Mutations in a minibinder against UPF0225 protein HNO83_13795

The target is UPF0225 protein HNO83_13795, from Actinomycetes.

Target sequence: MTSRCPCLSGETYDACCGPLHRGEPAPTAERLMRSRFSAFALGDAGYLLRSWHPSTRPSALELDPGLTWYRLDIEHAERGGPFDRDGVVAFTAYYKGSERGSVHEVSRFVREGRDWFYLDALTAP

Starting binder sequence: QHLSDFDLFYLKEKKIMKKYLKRKKKELKKGVDKEYFTEKEIEEEFEIYMRYARWTFYVHVKPLLQ

A model of the two together, with the target as the first chain:
Amino acid sequence: MTSRCPCLSGETYDACCGPLHRGEPAPTAERLMRSRFSAFALGDAGYLLRSWHPSTRPSALELDPGLTWYRLDIEHAERGGPFDRDGVVAFTAYYKGSERGSVHEVSRFVREGRDWFYLDALTAP
Amino acid sequence: QHLSDFDLFYLKEKKIMKKYLKRKKKELKKGVDKEYFTEKEIEEEFEIYMRYARWTFYVHVKPLLQ
């Protein structure tokens, strides 16, 4: 289907996050980050757990069905390229439920073999 | 005239990434990051990255040309 990707890259889902959700390795930390936002927007907890580094992965993940994640702004990225072993992506994600809100996070990512994984968030002041 | 903006980006990006690949291979031969990468793995990462070059162009590059 030619639906716009939830991560707002400007590409269709099948040209953006879809292949990653179907098992293709992310080429960069940014692409993994976008795929995780799309998974939040689509309610795909399984993908979120699979893309989480085993050392930090929660035992279970329950997504809030009352939230609609509708916008992602990628603000900054450090490393995270095809020859890097780690990366950092700073972003703001927007949601609505009973009220509108946003989450700003500076997320760390690590590569193991061919796969990028979400590690954790750096603490914001 | 025969090369689109994407074609020009692709050729430049491939050249840049091949330079980084060669540098990384030299580092591996000296033992740097051997616990994290083999030469075969970084060649595969290069190929994977280049498969998504069109995405990179349209998301990050083309908007800046306007």

Every structure and effect on binding here is a computed estimate, presumably reasonable but never measured.

The first round makes Arg51Lys in the binder's second helix, where the arginine's contacts are unknown because the starting design cannot be placed reliably. Does the variant hold the target more tightly? The prediction says yes, and it becomes the baseline, the design that further mutations build on. Lys51 forms a salt bridge with the target's Glu24, though arginine is positive too, so charge alone does not explain the gain.

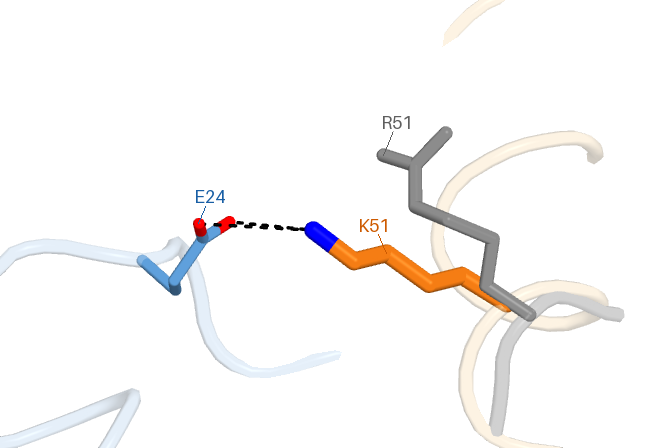
Arg51Lys beside target Glu24, with the old side chain gray, the new one orange and the target's residues blue. Only one of the repeated predictions is pictured each time, with dashes for its possible hydrogen bonds; the discussion ignores those that don't recur across predictions.

Binder loop residue Phe37 lies against the target's Phe83, Asp84, Arg85 and Arg111, while Glu45 pairs with target Arg111 and Tyr49 touches target Thr28 and Pro82. Is binding increased, decreased or unchanged by Phe37Asp+Glu45Arg+Tyr49Ile? Predicted binding is decreased, and the baseline stays. Asp37 finds no lasting partner, Arg45 brings like charge near Arg111, and Ile49 trades Thr28 for Phe83. Lost packing and repulsion may both contribute.

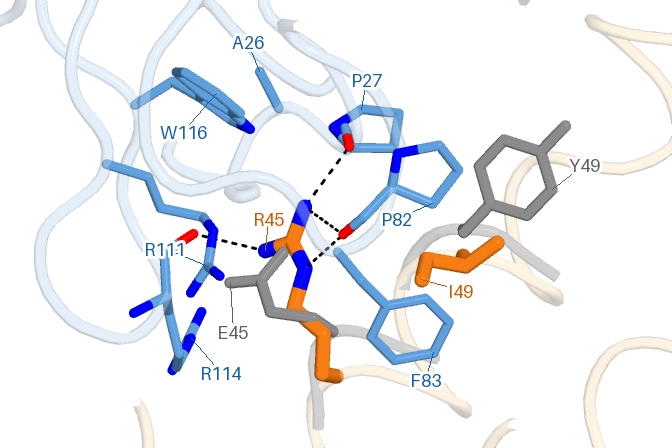
Glu45Arg+Tyr49Ile near target Pro82, Phe83 and Arg111.

Tyr52, on the second helix, rests on the target's Pro27. Gain, loss or no change from Tyr52Glu? A predicted loss. Glu52 keeps Pro27 and adds a salt bridge to target Arg31, but the binder's Met17, Leu21 and Phe37 each give up packing. The new charge pair may not repay that cost.

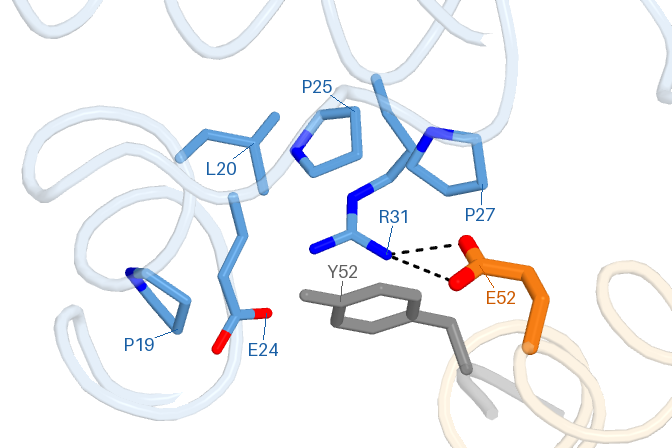
Tyr52Glu near target Pro27 and Arg31.

Met17, on the binder's first helix, touches target Pro82 and Phe83, while Glu41 meets target Gly113 and Tyr52 meets target Pro27. Will the target be bound less tightly after Met17Ala+Glu41Asp+Tyr52Asn? Yes, less tightly, as modelled. Asn52 hydrogen-bonds to target Arg31, but Ala17 hardly reaches Phe83 and Asp41 has no stable contact. Shortening three side chains probably thins the packing, though none can be blamed alone.

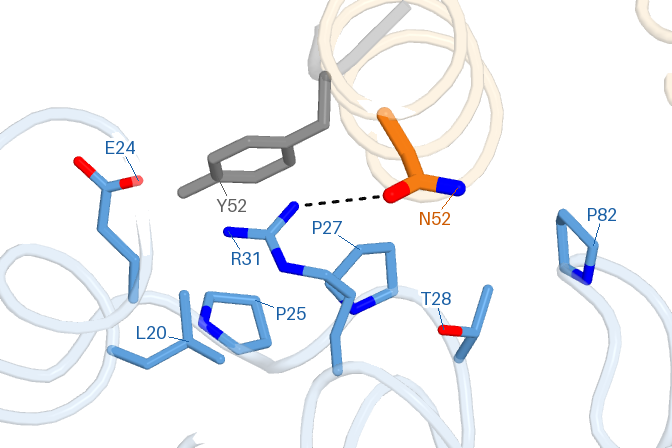
Tyr52Asn with target Pro27, Thr28 and Arg31.

Ile42, on the second helix, sits against the target's Phe83. Could Ile42Leu boost affinity? Yes, it is predicted to, and Leu42 joins the baseline. Leucine itself only grazes Phe83, but binder Lys24 now reaches that ring and binder Asp33 pairs with target Arg85. Leucine suits a helix better than β-branched isoleucine does, which may help its neighbours settle.

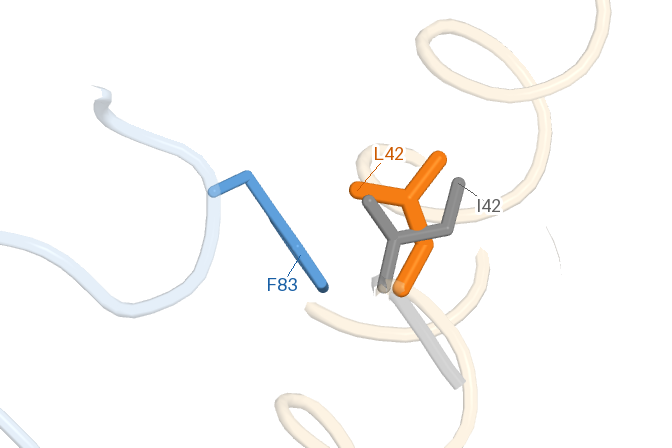
Ile42Leu beside target Phe83.

Val59, late in the second helix, touches the target's Ser9. Does the Val59Glu variant hold on more tightly? Seemingly not; its predicted grip loosens sharply, and no dependable bound arrangement emerges. A longer, charged side chain may be costly to fit where the small nonpolar one sits.

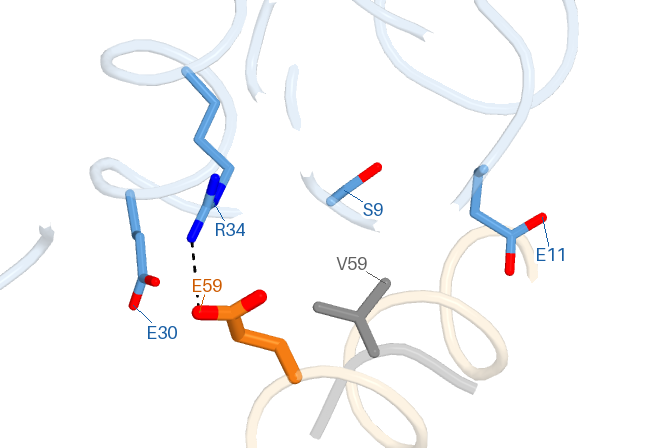
Val59Glu near target Ser9, Glu11 and Glu30.

The binder's Tyr20 leans on target Phe83, Glu45 on target Pro82, Phe83 and Arg111, and Tyr49 on target Thr28 and Pro82. Does Tyr20Leu+Glu45Tyr+Tyr49Leu increase binding, decrease it or leave it unchanged? Computed binding is greatly decreased, and the binder's placement becomes uncertain. Removing two contacting rings and a salt bridge while adding bulk at 45 offers several possible causes, which this round cannot separate.

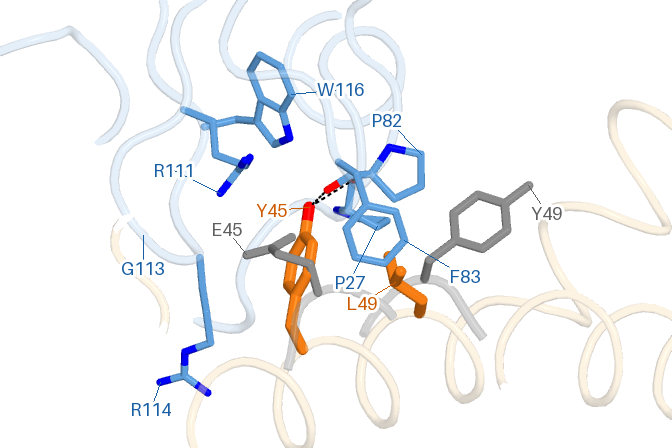
Glu45Tyr+Tyr49Leu near target Pro82, Phe83 and Arg111.

The next round changes only binder Glu45, with its salt bridge to target Arg111. Gain, loss or no change from Glu45Asn? A predicted gain, and it is carried forward. Asn45 hydrogen-bonds to both Arg111 and the backbone of target Gly113. An amide can donate as well as accept hydrogen bonds, which seems to suit this site better than a negative charge does.

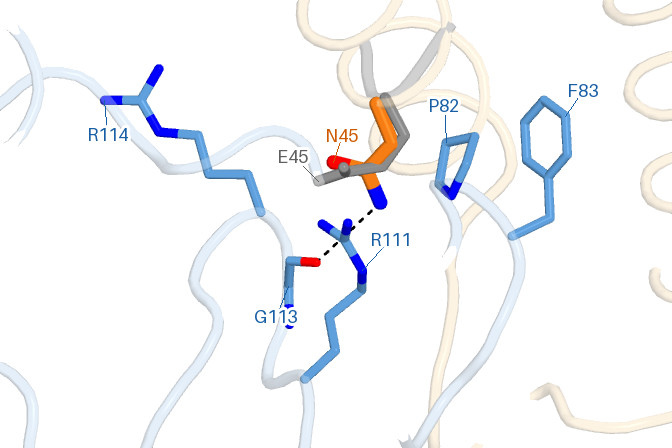
Glu45Asn with target Pro82, Arg111 and Gly113.

The binder's Leu42 makes only glancing contact with target Phe83. Will the target be held less tightly after Leu42Ala? Yes, far less tightly in the prediction, which no longer settles on a convincing complex. So slight a contact hardly explains this; the side chain may instead support the binder's own packing around Phe83.

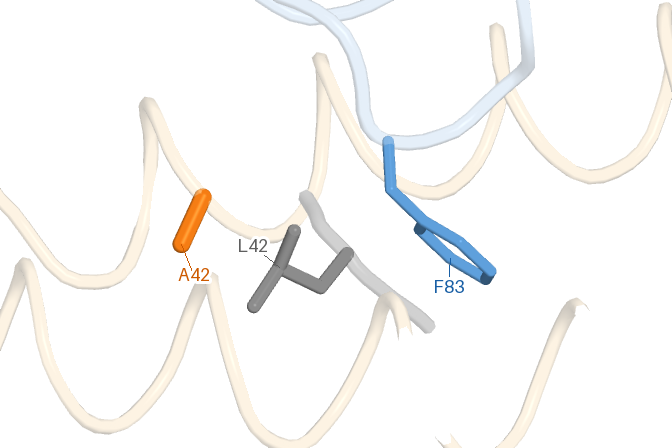
Leu42Ala, overlaid on the baseline pose, beside target Phe83.

Along the second helix, Glu41 touches target Gly113, Tyr52 rests on target Pro27, and Tyr58 just brushes target Glu11. Could Glu41Asp+Tyr52His+Tyr58Asn strengthen binding? Yes, stronger binding is expected, and all three enter the baseline. Asp41 keeps Gly113, His52 keeps Pro27 while hydrogen-bonding to target Arg31, and Asn58 hydrogen-bonds to Glu11. Binder Tyr36 also gains a backbone-to-backbone hydrogen bond with Gly113. These polar links plausibly help, but the credit belongs to the set.

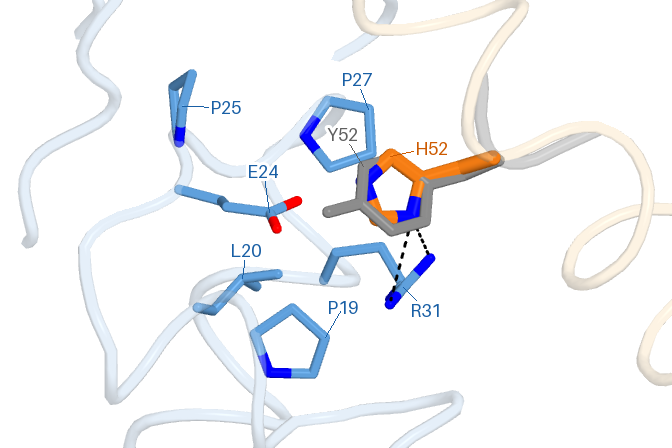
Tyr52His near target Pro27 and Arg31.

Trp55, on the same helix, lies among the target's Ser9, Glu11, Cys16, Arg31 and Arg34. Does Trp55Asp tighten the hold? Seemingly not; the modelled grip is far looser. Asp55 forms a salt bridge with Arg31 but loses the other partners. A small charged group apparently cannot replace the broad surface of the indole ring.

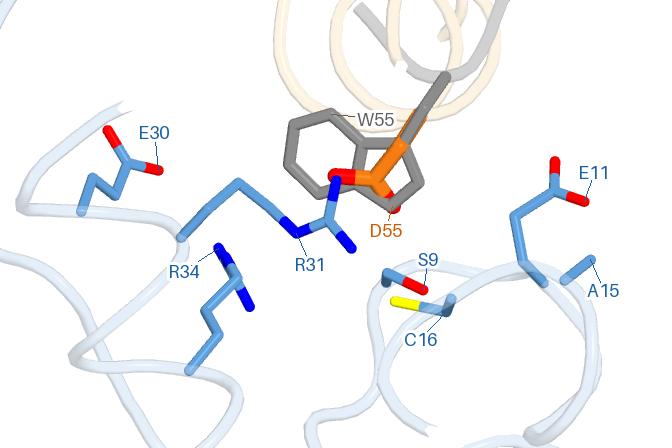
Trp55Asp among target Ser9, Glu11, Cys16, Arg31 and Arg34.

The binder's Glu44 and Lys51 form salt bridges with target Arg114 and Glu24 respectively, and Asn58 hydrogen-bonds to target Glu11. Is binding increased, decreased or unchanged by Glu44Lys+Lys51Arg+Asn58Leu? It is predicted to be about unchanged, so the baseline stays. Lys44 lies against Arg114 despite their like charges, Arg51 keeps the bridge, and Leu58 touches Glu11 without a hydrogen bond. Unless opposing effects cancel, these positions are tolerant, and lysine's earlier advantage at 51 may depend on context.

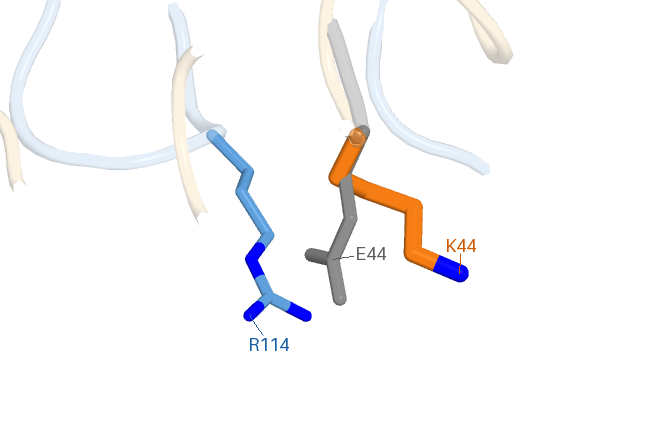
Glu44Lys beside target Arg114.

Binder His52 touches the target's Pro27 and hydrogen-bonds to its Arg31. Gain, loss or no change from His52Gln? Essentially no predicted change, and histidine stays. Gln52 preserves both interactions, suggesting that a neutral polar side chain of similar reach can stand in for the ring.

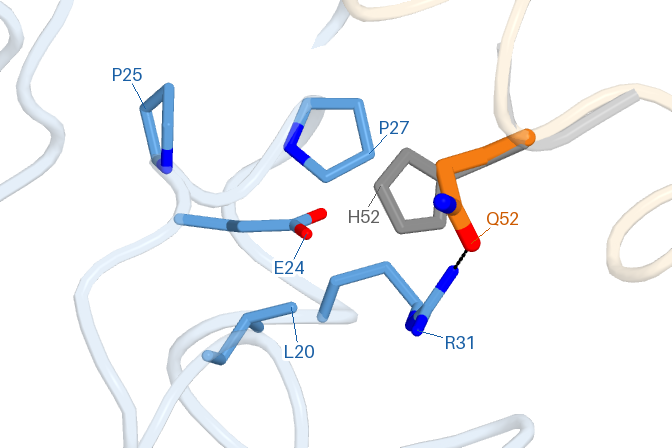
His52Gln with target Pro27 and Arg31.

Back at binder Leu42, on the fringe of target Phe83, will binding be looser after Leu42Tyr? No, it is computed to be about equally tight, and leucine stays. Tyr42 makes fuller contact with Phe83, while binder Tyr36 loses its backbone bond to target Gly113. Taken with alanine and isoleucine, this suggests that the position needs bulk, preferably without β-branching.

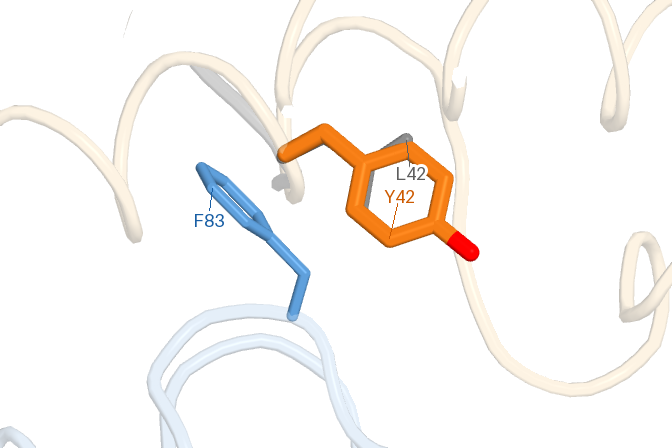
Leu42Tyr beside target Phe83.

On the first helix, Met17 now rests on target Phe83 alone. Could Met17Phe boost affinity? No, predicted binding stays level, and methionine is kept. Phe17 reaches target Pro82 as well as Phe83, but either large nonpolar side chain seems to cover this patch adequately.

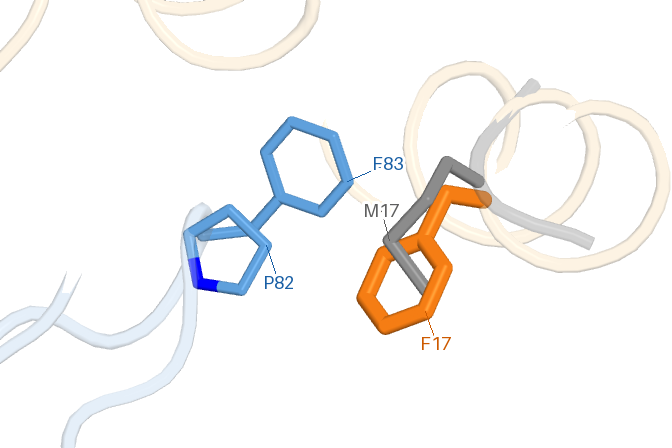
Met17Phe near target Pro82 and Phe83.

Ile48, midway along the second helix, contacts the target's Pro25, Pro27 and Arg114. Does the Ile48Leu variant hold on more tightly? Seemingly not; its modelled grip stays similar, and isoleucine remains. Leu48 trades Arg114 for target Glu24, to which binder His52 now hydrogen-bonds. Both isomers cover the two prolines, which is probably the main job here.

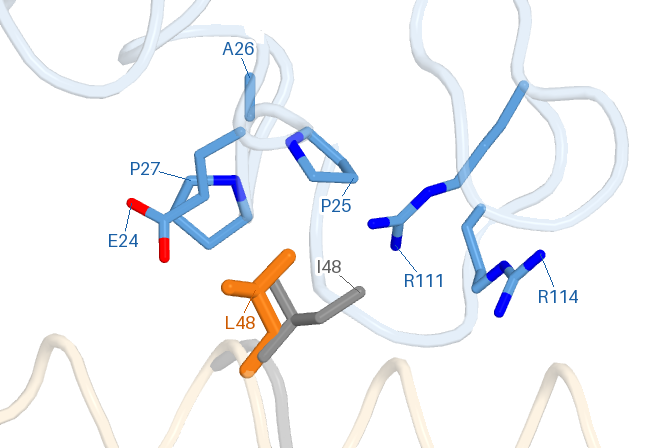
Ile48Leu with target Glu24, Pro25, Pro27 and Arg114.

Binder Glu44 lies along target Arg114 and pairs with its charge. Does Glu44Arg increase binding, decrease it or leave it unchanged? Predicted binding is about unchanged, and glutamate stays. Arg44 still touches Arg114 although both are positive. As with lysine here, the salt bridge appears dispensable, perhaps because water screens the charges.

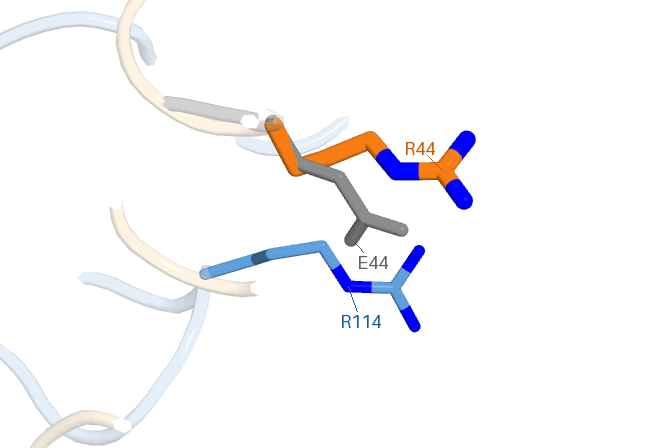
Glu44Arg beside target Arg114.

Binder Asn45 hydrogen-bonds to the target's Arg111 and to the backbone of its Gly113. Gain, loss or no change from Asn45Asp? A predicted loss. Asp45 makes a salt bridge with Arg111 but lets go of Gly113, as do the binder's Tyr36, Phe37 and Asp41. The two side chains are nearly the same size, so the missing hydrogen-bond donor is a likely cause.

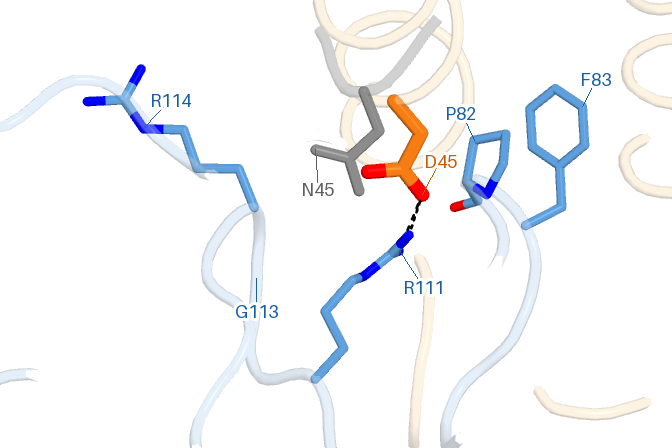
Asn45Asp near target Pro82, Phe83, Arg111 and Gly113.

The best design overall carries Glu41Asp+Ile42Leu+Glu45Asn+Arg51Lys+Tyr52His+Tyr58Asn. It is predicted to bind far better than the start, with a confidently modelled interface.

Its sequence: QHLSDFDLFYLKEKKIMKKYLKRKKKELKKGVDKEYFTEKDLEENFEIYMKHARWTFNVHVKPLLQ

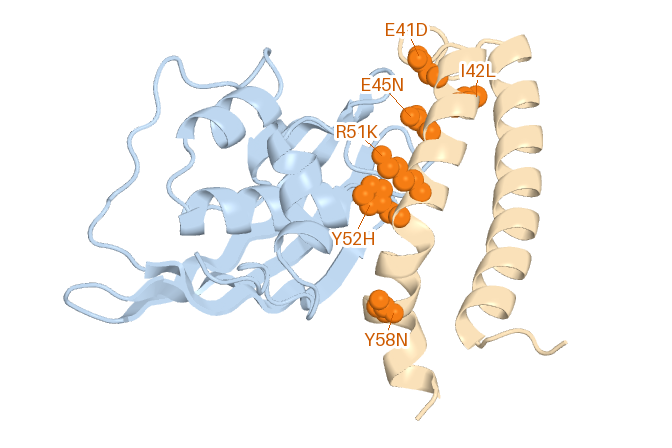
The whole final complex, with the target pale blue, the binder pale orange and the side chains that differ from the start as orange spheres.

What, then, does this target want from a binder? The predictions favor broad packing in two places. At one, the binder's Trp55 spreads across target Ser9, Glu11, Cys16, Arg31 and Arg34, with small nonpolar Val59 alongside. At the other, the binder's Met17, Tyr20, Leu21, Lys24 and Phe46 surround target Phe83, backed by leucine or tyrosine at 42, while binder Phe37 covers the adjoining loop. Between them, isoleucine or leucine at 48 covers target Pro25 and Pro27.

Facing target Arg111 and Arg31, the predictions favor neutral hydrogen-bonding side chains: asparagine at binder position 45, and histidine or glutamine at 52. A positive residue at 51 pairs with target Glu24, whereas the charge at 44 seems to matter little. They argue against shrinking position 42 to alanine and against acidic residues at 45, 52, 55 or 59, even where a target arginine offers a salt bridge.